Researcher: The target is 4a-hydroxytetrahydrobiopterin dehydratase from Bacteroidota.

Target sequence: MERILQKQWEEKDKKLYKAVIFKDFQEAFLFMIRVAFLAEKNNHHPKWTNEWNKVEIWLYTHDAGDVVTEKDRNLAKEIDKLLEVEIR

Starting nanobody, numbered sequentially: QLQLVESGGGLVQAGGSLRLSCTASGRSANMGWFRQGPGKEREFVALIVVMNDRAYYADSVKGRFTISRDNAKNTLYLQMNSLKSEDTAVYYCAASRTYAVITDNFKYWGKGTRVTVSS

Predicted starting complex, target first:
């Protein structure tokens, strides 16, 4: 029984971090596809992992010395909008 | 609009048990319980994913509380065992309609039911 529930982006180790849980693998993977389109649009890409229904995301900027910049904060806001999508 | 109505709160002695209920007026993706103790911020207690009944718990209640659903009645339950004084709070039923299962996506809230645990 999983114990992890993420509330918001955390800034740790000079990165923005979020973990998101979905109902199953299909919903987790669909979310990743939507994030992939956002990343390409912004020309700014996350480091991330997926394990079954869990997606972990780290945002930081390599060109700035592996720290958080406005590019990371903007992508984080767009990802949050995806997380607000409701069932219907 | 999704409406949530809690019941089952009351006064109970430490070590006792109590079962909370929450009836929902419509569909949701996730249902959960949050609580707010005196002078404290509201905190997550437990949630359940409606489609597959997968449950998640706060560390402070794991092993003592059990969340469950009756799909036919569209009713959420919280079985609270081995109650402690620090469990004293107003308990809120909450629901989320988002695909993500995270605690800051809960937008639909009941009015709450009071639980008091006496020594």
């Amino acid at each position: 029984m999983e114990r992890i529930l993420q509330k918001q982006w955390e800034e740790k180790d000079k990165k923005l971090y979020k973990a998101v849980i979905f109902k199953d693998f299909q919903e987790a993977f669909l979310f990743m596809i939507r994030v992939a389109f956002l990343a390409e649009k912004n020309n700014h890409h996350p480091k991330w992992t997926n394990e079954w229904n869990k997606v972990e995301i780290w945002l930081y900027t390599h060109d700035a010395g592996d720290v958080v910049t406005e590019k990371d904060r903007n992508l984080a806001k767009e990802i949050d909008k995806l997380l607000e999508v409701e069932i219907r | 609009q999704l409406q949530l109505v809690e019941s089952g709160g009351g006064l109970v002695q430490a070590g006792g048990s109590l079962r909370l209920s929450c009836t929902a007026s419509g569909r949701s993706a996730n249902m959960g319980w949050f609580r707010q103790g005196p002078g404290k911020e509201r905190e997550f207690v437990a949630l359940i994913v409606v489609m597959n009944d997968r449950a998640y718990y706060a560390d402070s209640v794991k092993g003592r509380f059990t969340i469950s659903r009756d799909n036919a009645k569209n009713t959420l339950y919280l079985q609270m065992n081995s109650l402690k004084s620090e469990d004293t709070a107003v308990y809120y039923c909450a629901a989320s309609r988002t695909y993500a299962v995270i605690t800051d996506n809960f937008k639909y809230w009941g009015k709450g039911t009071r639980v008091t645990v006496s020594s």

Modeller: Every structure and outcome here is predicted, and none rests on a binding measurement.

Researcher: The binder's Ala55 makes no steady contact with the target. What does Ala55Arg do?

Modeller: It comes out about level in the prediction, so alanine stays. Arginine finds no lasting partner either, which probably explains the tie. Elsewhere, binder Thr103 gains a hydrogen bond to target Leu5, while binder Tyr99 loses one to target Val85 and binder Ala100 leaves target Leu83.

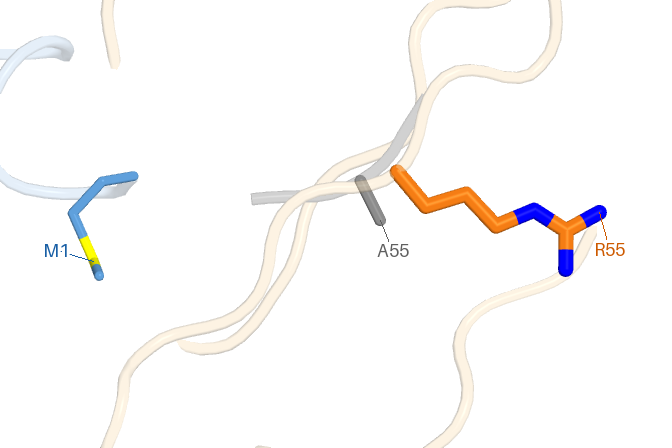
Ala55Arg, with the old side chain gray, the new one orange and target Met1 blue. Throughout, dashed lines are the polar contacts of just the one model drawn; the text counts only contacts that most of the models share.

Researcher: Binder Thr98 rests against target Glu84 and Val85. How does Thr98Glu fare?

Modeller: This variant comes out behind, with no reliable predicted placement on the target. A negative charge beside the target's Glu84 and Glu86 may be repelled.

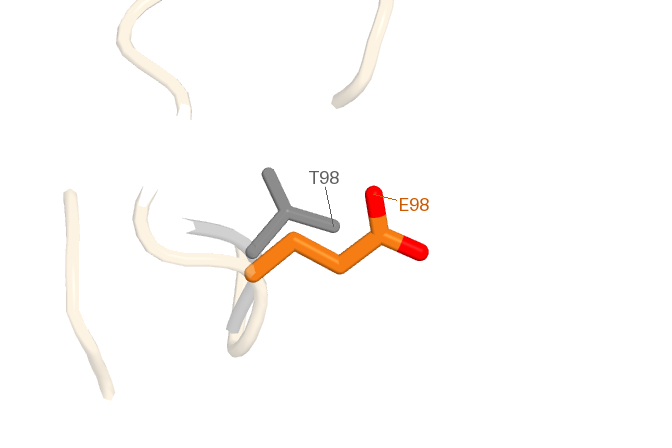
Thr98Glu, with the old binder overlaid on the new pose and no target residue close enough to draw.

Researcher: What about Tyr56Val? That tyrosine only grazes target Ile4, Ile21 and Asn53.

Modeller: The prediction puts it behind, and the binding arrangement becomes uncertain. The ring may support the interface in a way that short valine cannot, though such light contacts hardly explain the loss.

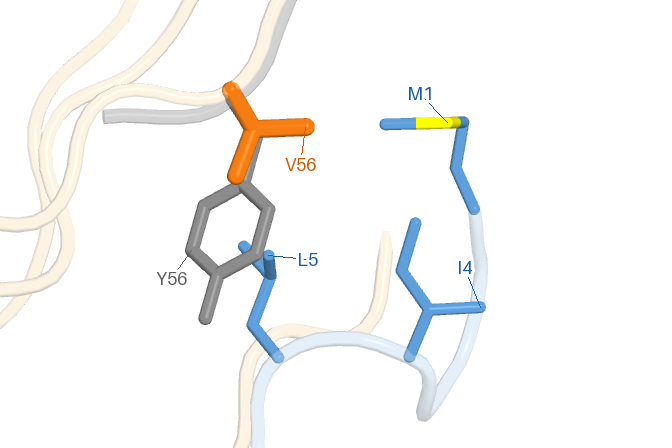
Tyr56Val, with the old binder overlaid on the new pose, beside target Met1, Ile4 and Leu5.

Researcher: Binder Arg97 lies against target Glu86 and Ile87, with a salt bridge to the first and a backbone hydrogen bond to the second. And Arg97Pro?

Modeller: It falls behind, and no convincing complex emerges. Proline has neither a positive charge nor a backbone NH, and it restricts the loop's shape, so both interactions are plausibly at risk.

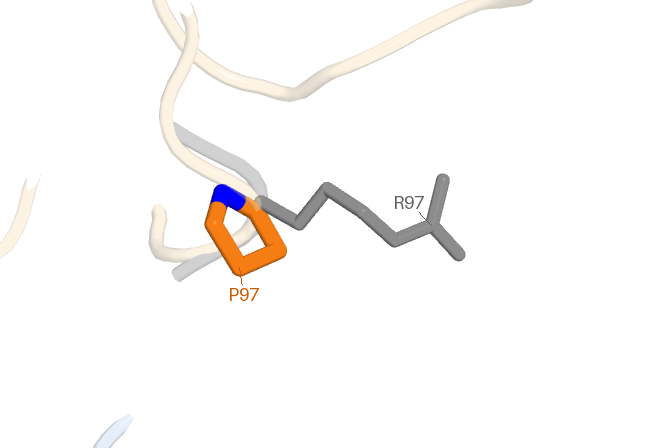
Arg97Pro, with the old binder overlaid on the new pose and no target residue within drawing range.

Researcher: What does Thr98Ile do at the contact with target Glu84 and Val85?

Modeller: It comes out behind, with its placement unresolved. Isoleucine keeps threonine's branching but adds bulk and drops the hydroxyl, suggesting that small size or the hydroxyl matters here.

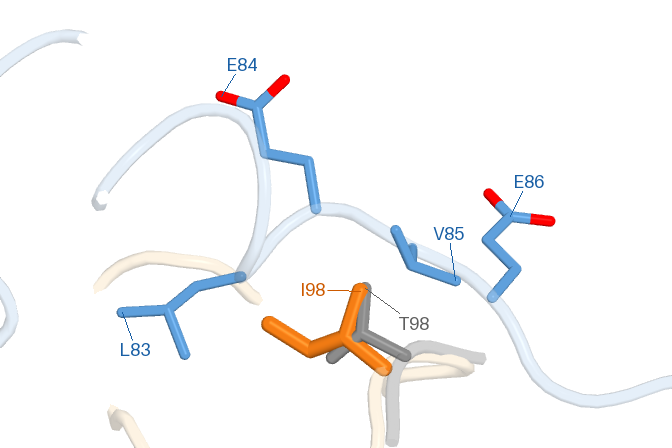
Thr98Ile beside target Leu83, Glu84, Val85 and Glu86.

Researcher: Binder Ile102 touches target Gln6 and Val20. How does Ile102Tyr compare?

Modeller: Tyrosine lands behind in the prediction. There is no dependable structure to inspect, but a broad, rigid ring may fit this spot poorly.

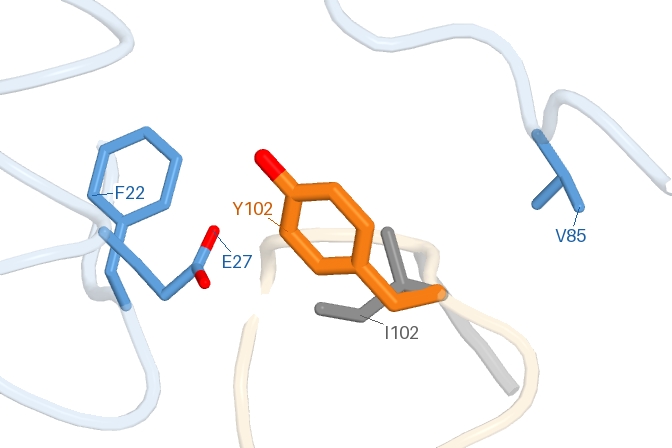
Ile102Tyr, with the old binder overlaid on the new pose, near target Phe22, Glu27 and Val85.

Researcher: And Ile102Met, replacing the same isoleucine against target Gln6 and Val20?

Modeller: That comes out far ahead and becomes the working design. Methionine settles against target Leu5, Lys7 and Leu83, and binder Thr103 gains a hydrogen bond to the backbone of that Leu5. A flexible, unbranched chain probably reaches nonpolar surface that isoleucine and tyrosine cannot fit against.

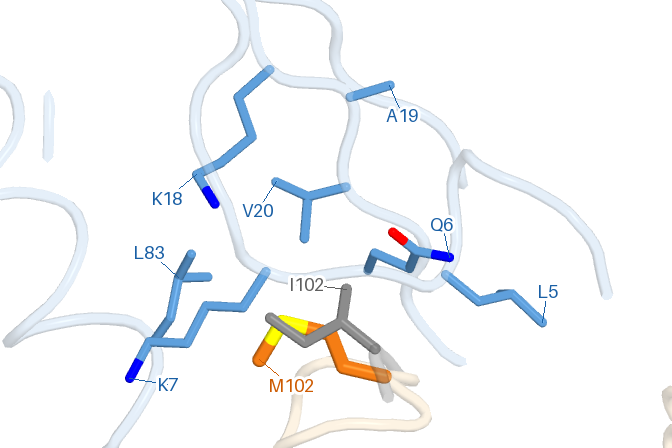
Ile102Met among target Leu5, Gln6, Lys7, Val20 and Leu83.

Researcher: Binder Arg54 leans on target Trp52. What happens with Arg54Leu?

Modeller: The variant comes out ahead, so Leu54 joins the working design. It touches the same tryptophan. Leucine may suit the aromatic surface because it covers it without bringing a charge that needs water.

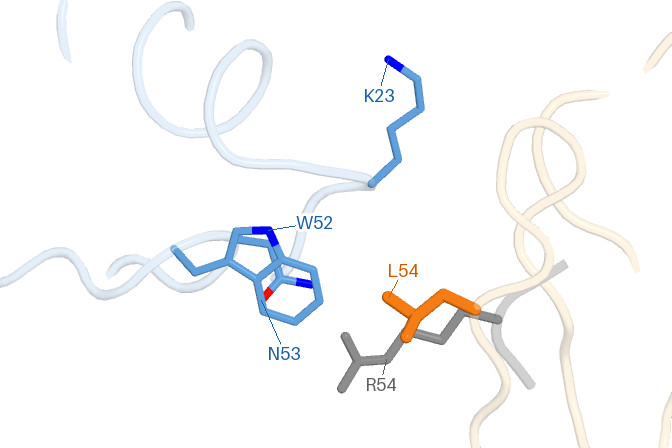
Arg54Leu beside target Lys23, Trp52 and Asn53.

Researcher: Binder Met102 now contacts target Leu5, Lys7 and Leu83. What about Met102Ile?

Modeller: It drops far behind, and the predicted docking is unreliable. The preference for methionine thus holds with binder Leu54 present, again probably through reach and flexibility.

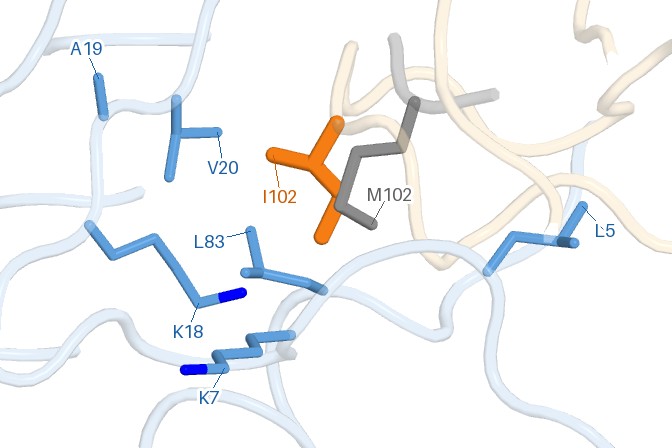
Met102Ile among target Leu5, Lys7, Val20 and Leu83.

Researcher: Binder Val101 sits against target Ile21 and Phe22 and shares a backbone hydrogen bond with Ile21. How does Val101Gly do?

Modeller: The prediction places it far behind, without a settled complex. Glycine could still form the hydrogen bond, but it removes the nonpolar side chain and probably loosens the loop that positions that bond.

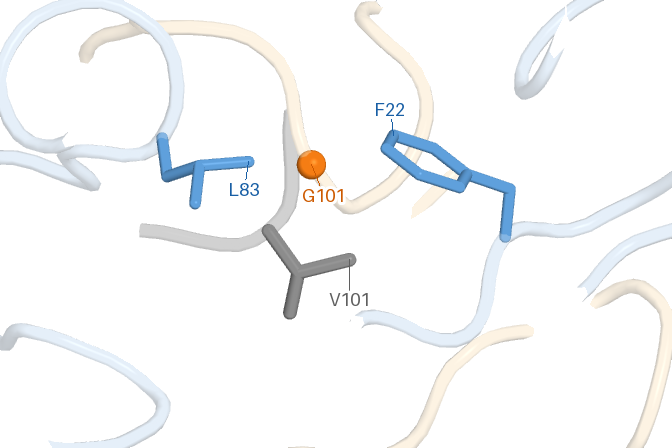
Val101Gly, with the old binder overlaid on the new pose, near target Phe22 and Leu83.

Researcher: Its neighbour Ala100 touches target Phe22 and Leu83. And Ala100Trp?

Modeller: That mutation comes out far behind and leaves the binder's position in doubt. A space that suits a methyl group likely has no room for tryptophan, however hydrophobic its walls.

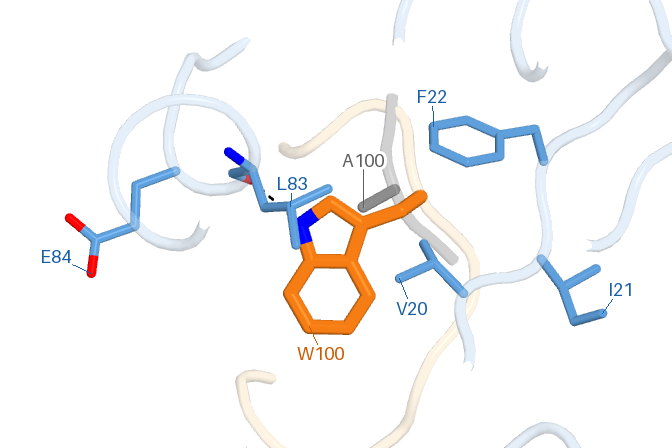
Ala100Trp among target Val20, Ile21, Phe22 and Leu83.

Researcher: In the working design, Arg97 still contacts target Glu86 and Ile87, with the backbone bond to Ile87. What does Arg97Asn give?

Modeller: A variant far behind in the prediction, with no trustworthy placement. Unlike proline, asparagine retains a backbone NH, so arginine's length or charge appears to matter too.

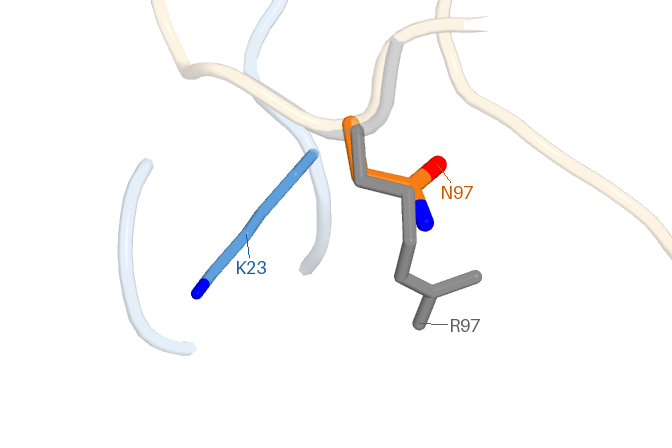
Arg97Asn, with the old binder overlaid on the new pose, near target Lys23.

Researcher: Binder Tyr99 contacts target Phe22, Glu27, Val85, Glu86 and Ile87, and its backbone hydrogen-bonds to Val85. What about Tyr99Leu?

Modeller: Leucine comes out far behind. It keeps the backbone bond and still touches target Glu27 and Ile87, but the remaining packing disappears. The broad ring seems necessary to span this patch.

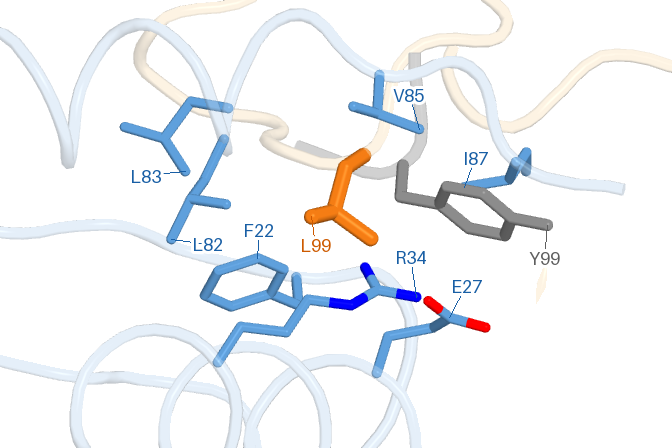
Tyr99Leu among target Phe22, Glu27, Val85 and Ile87.

Researcher: And Tyr99Lys, starting from those same contacts?

Modeller: It comes out behind. Lysine forms a salt bridge with target Glu27 and touches Phe22 and Ile87, but the bond to target Val85 goes, and binder Ala100 loses contact with target Phe22 and Leu83. The charge pair apparently cannot replace the ring's support.

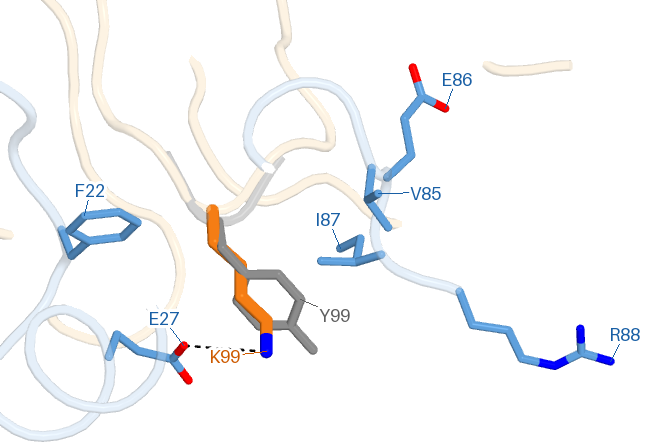
Tyr99Lys among target Phe22, Glu27, Val85 and Ile87.

Researcher: Binder Thr103 rests on target Leu5 and hydrogen-bonds to its backbone through both main chain and side chain. How does Thr103Ile fare?

Modeller: It moves ahead in the prediction and enters the working design. Isoleucine gives up the hydroxyl's bond, keeps the other Leu5 contacts and reaches target Met1. Binder Arg97 regains its salt bridge to target Glu86, while binder Asp59 approaches the like-charged target Glu2. The added packing, perhaps helped by the bridge, seems to outweigh the costs.

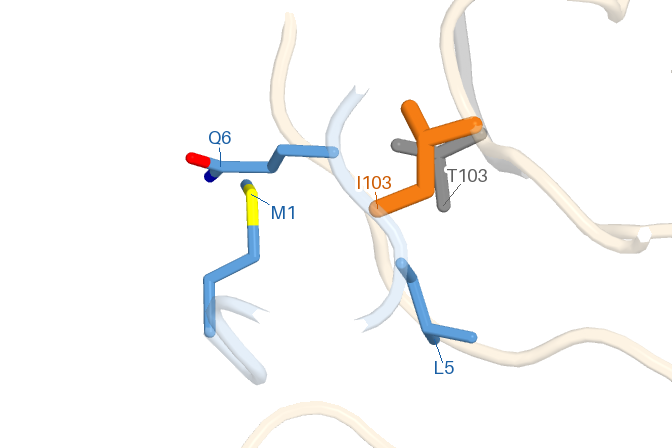
Thr103Ile beside target Met1, Leu5 and Gln6.

Researcher: Binder Ala29 touches target Ile87. What happens with Ala29Phe?

Modeller: It falls far behind, with no clear binding arrangement. Binder Arg97 and Tyr99 also contact that isoleucine, so an added ring may crowd them.

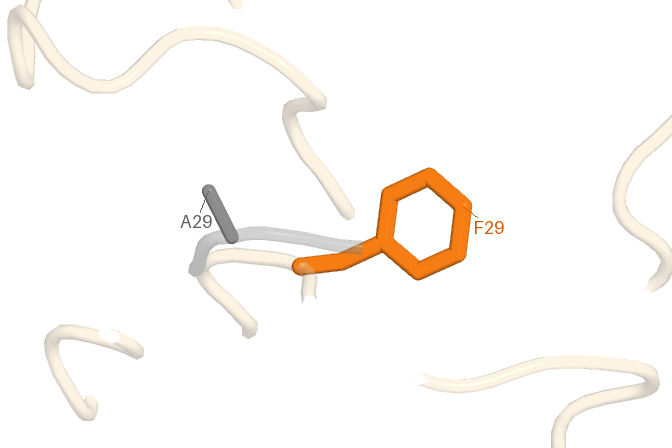
Ala29Phe, with the old binder overlaid on the new pose and no target residue near enough to show.

Researcher: Binder Met102 currently lies against target Lys7 and Leu83. And Met102Asp?

Modeller: Aspartate comes out far behind. It touches only target Lys7, without a salt bridge. Binder Asn52, Tyr56 and Thr98 also lose their packing against target Lys23, Ile21 and Val85, respectively. This site seems to favor nonpolar reach over a short, charged group, despite the nearby lysine.

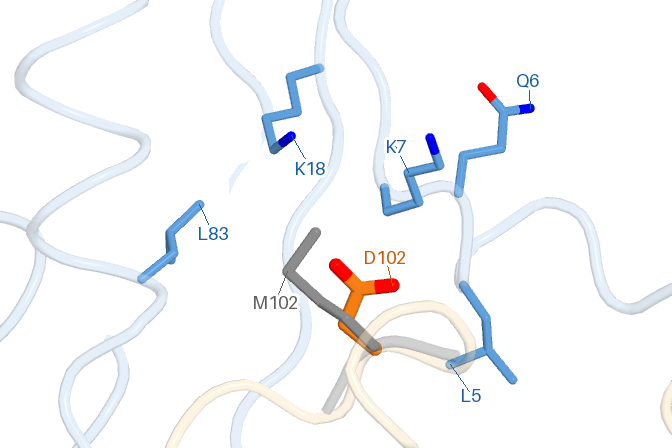
Met102Asp among target Leu5, Lys7, Lys18 and Leu83.

Researcher: What about Thr98Asn, where the threonine still meets target Glu84 and Val85?

Modeller: The prediction leaves it far behind, its docking uncertain. With glutamate and isoleucine also trailing, neither polarity nor branching alone seems enough. Threonine's compact combination of the two may be what fits.

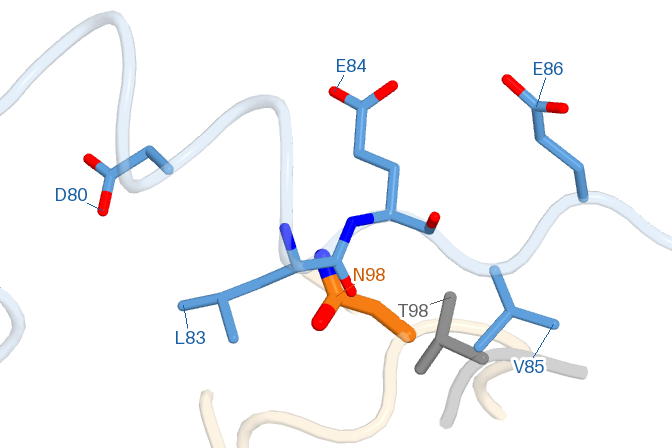
Thr98Asn beside target Leu83, Glu84, Val85 and Glu86.

Researcher: Which design is best overall?

Modeller: The one carrying Arg54Leu, Ile102Met and Thr103Ile. It comes out far ahead of the start, with a confidently predicted interface.

Final sequence: QLQLVESGGGLVQAGGSLRLSCTASGRSANMGWFRQGPGKEREFVALIVVMNDLAYYADSVKGRFTISRDNAKNTLYLQMNSLKSEDTAVYYCAASRTYAVMIDNFKYWGKGTRVTVSS

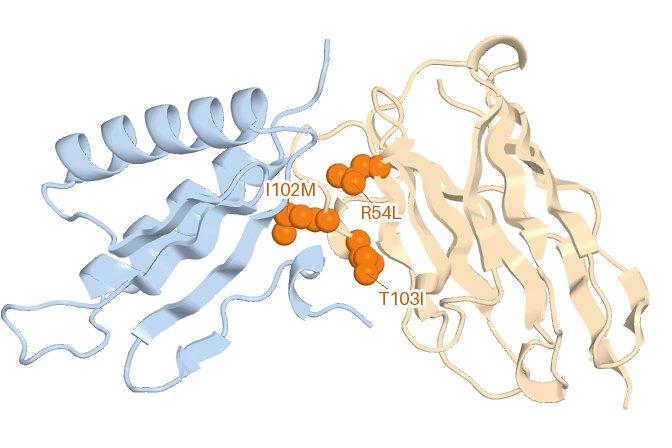
The final complex, with the target pale blue, the binder pale orange and the side chains that differ from the start as orange spheres.

Researcher: What does this target want from a binder?

Modeller: The predictions favor an interface carried by binder residues 97 to 103, with backbone hydrogen bonds to target Ile87, Val85, Ile21 and Leu5. Along that binder loop, they prefer long, positive arginine at 97, compact threonine at 98, an aromatic ring at 99 and small alanine at 100. Nonpolar side chains follow: valine at 101, flexible methionine at 102 and isoleucine at 103. Elsewhere on the binder, they favor leucine at 54 against target Trp52 and tyrosine at 56, while 55 accepts alanine or arginine.

They argue against large rings at 29, 100 and 102, acidic side chains at 98 and 102, and trimming the side chains at 56, 97, 99 or 101. An opposite charge on the target is also too little reason to give up packing at 99 or 102.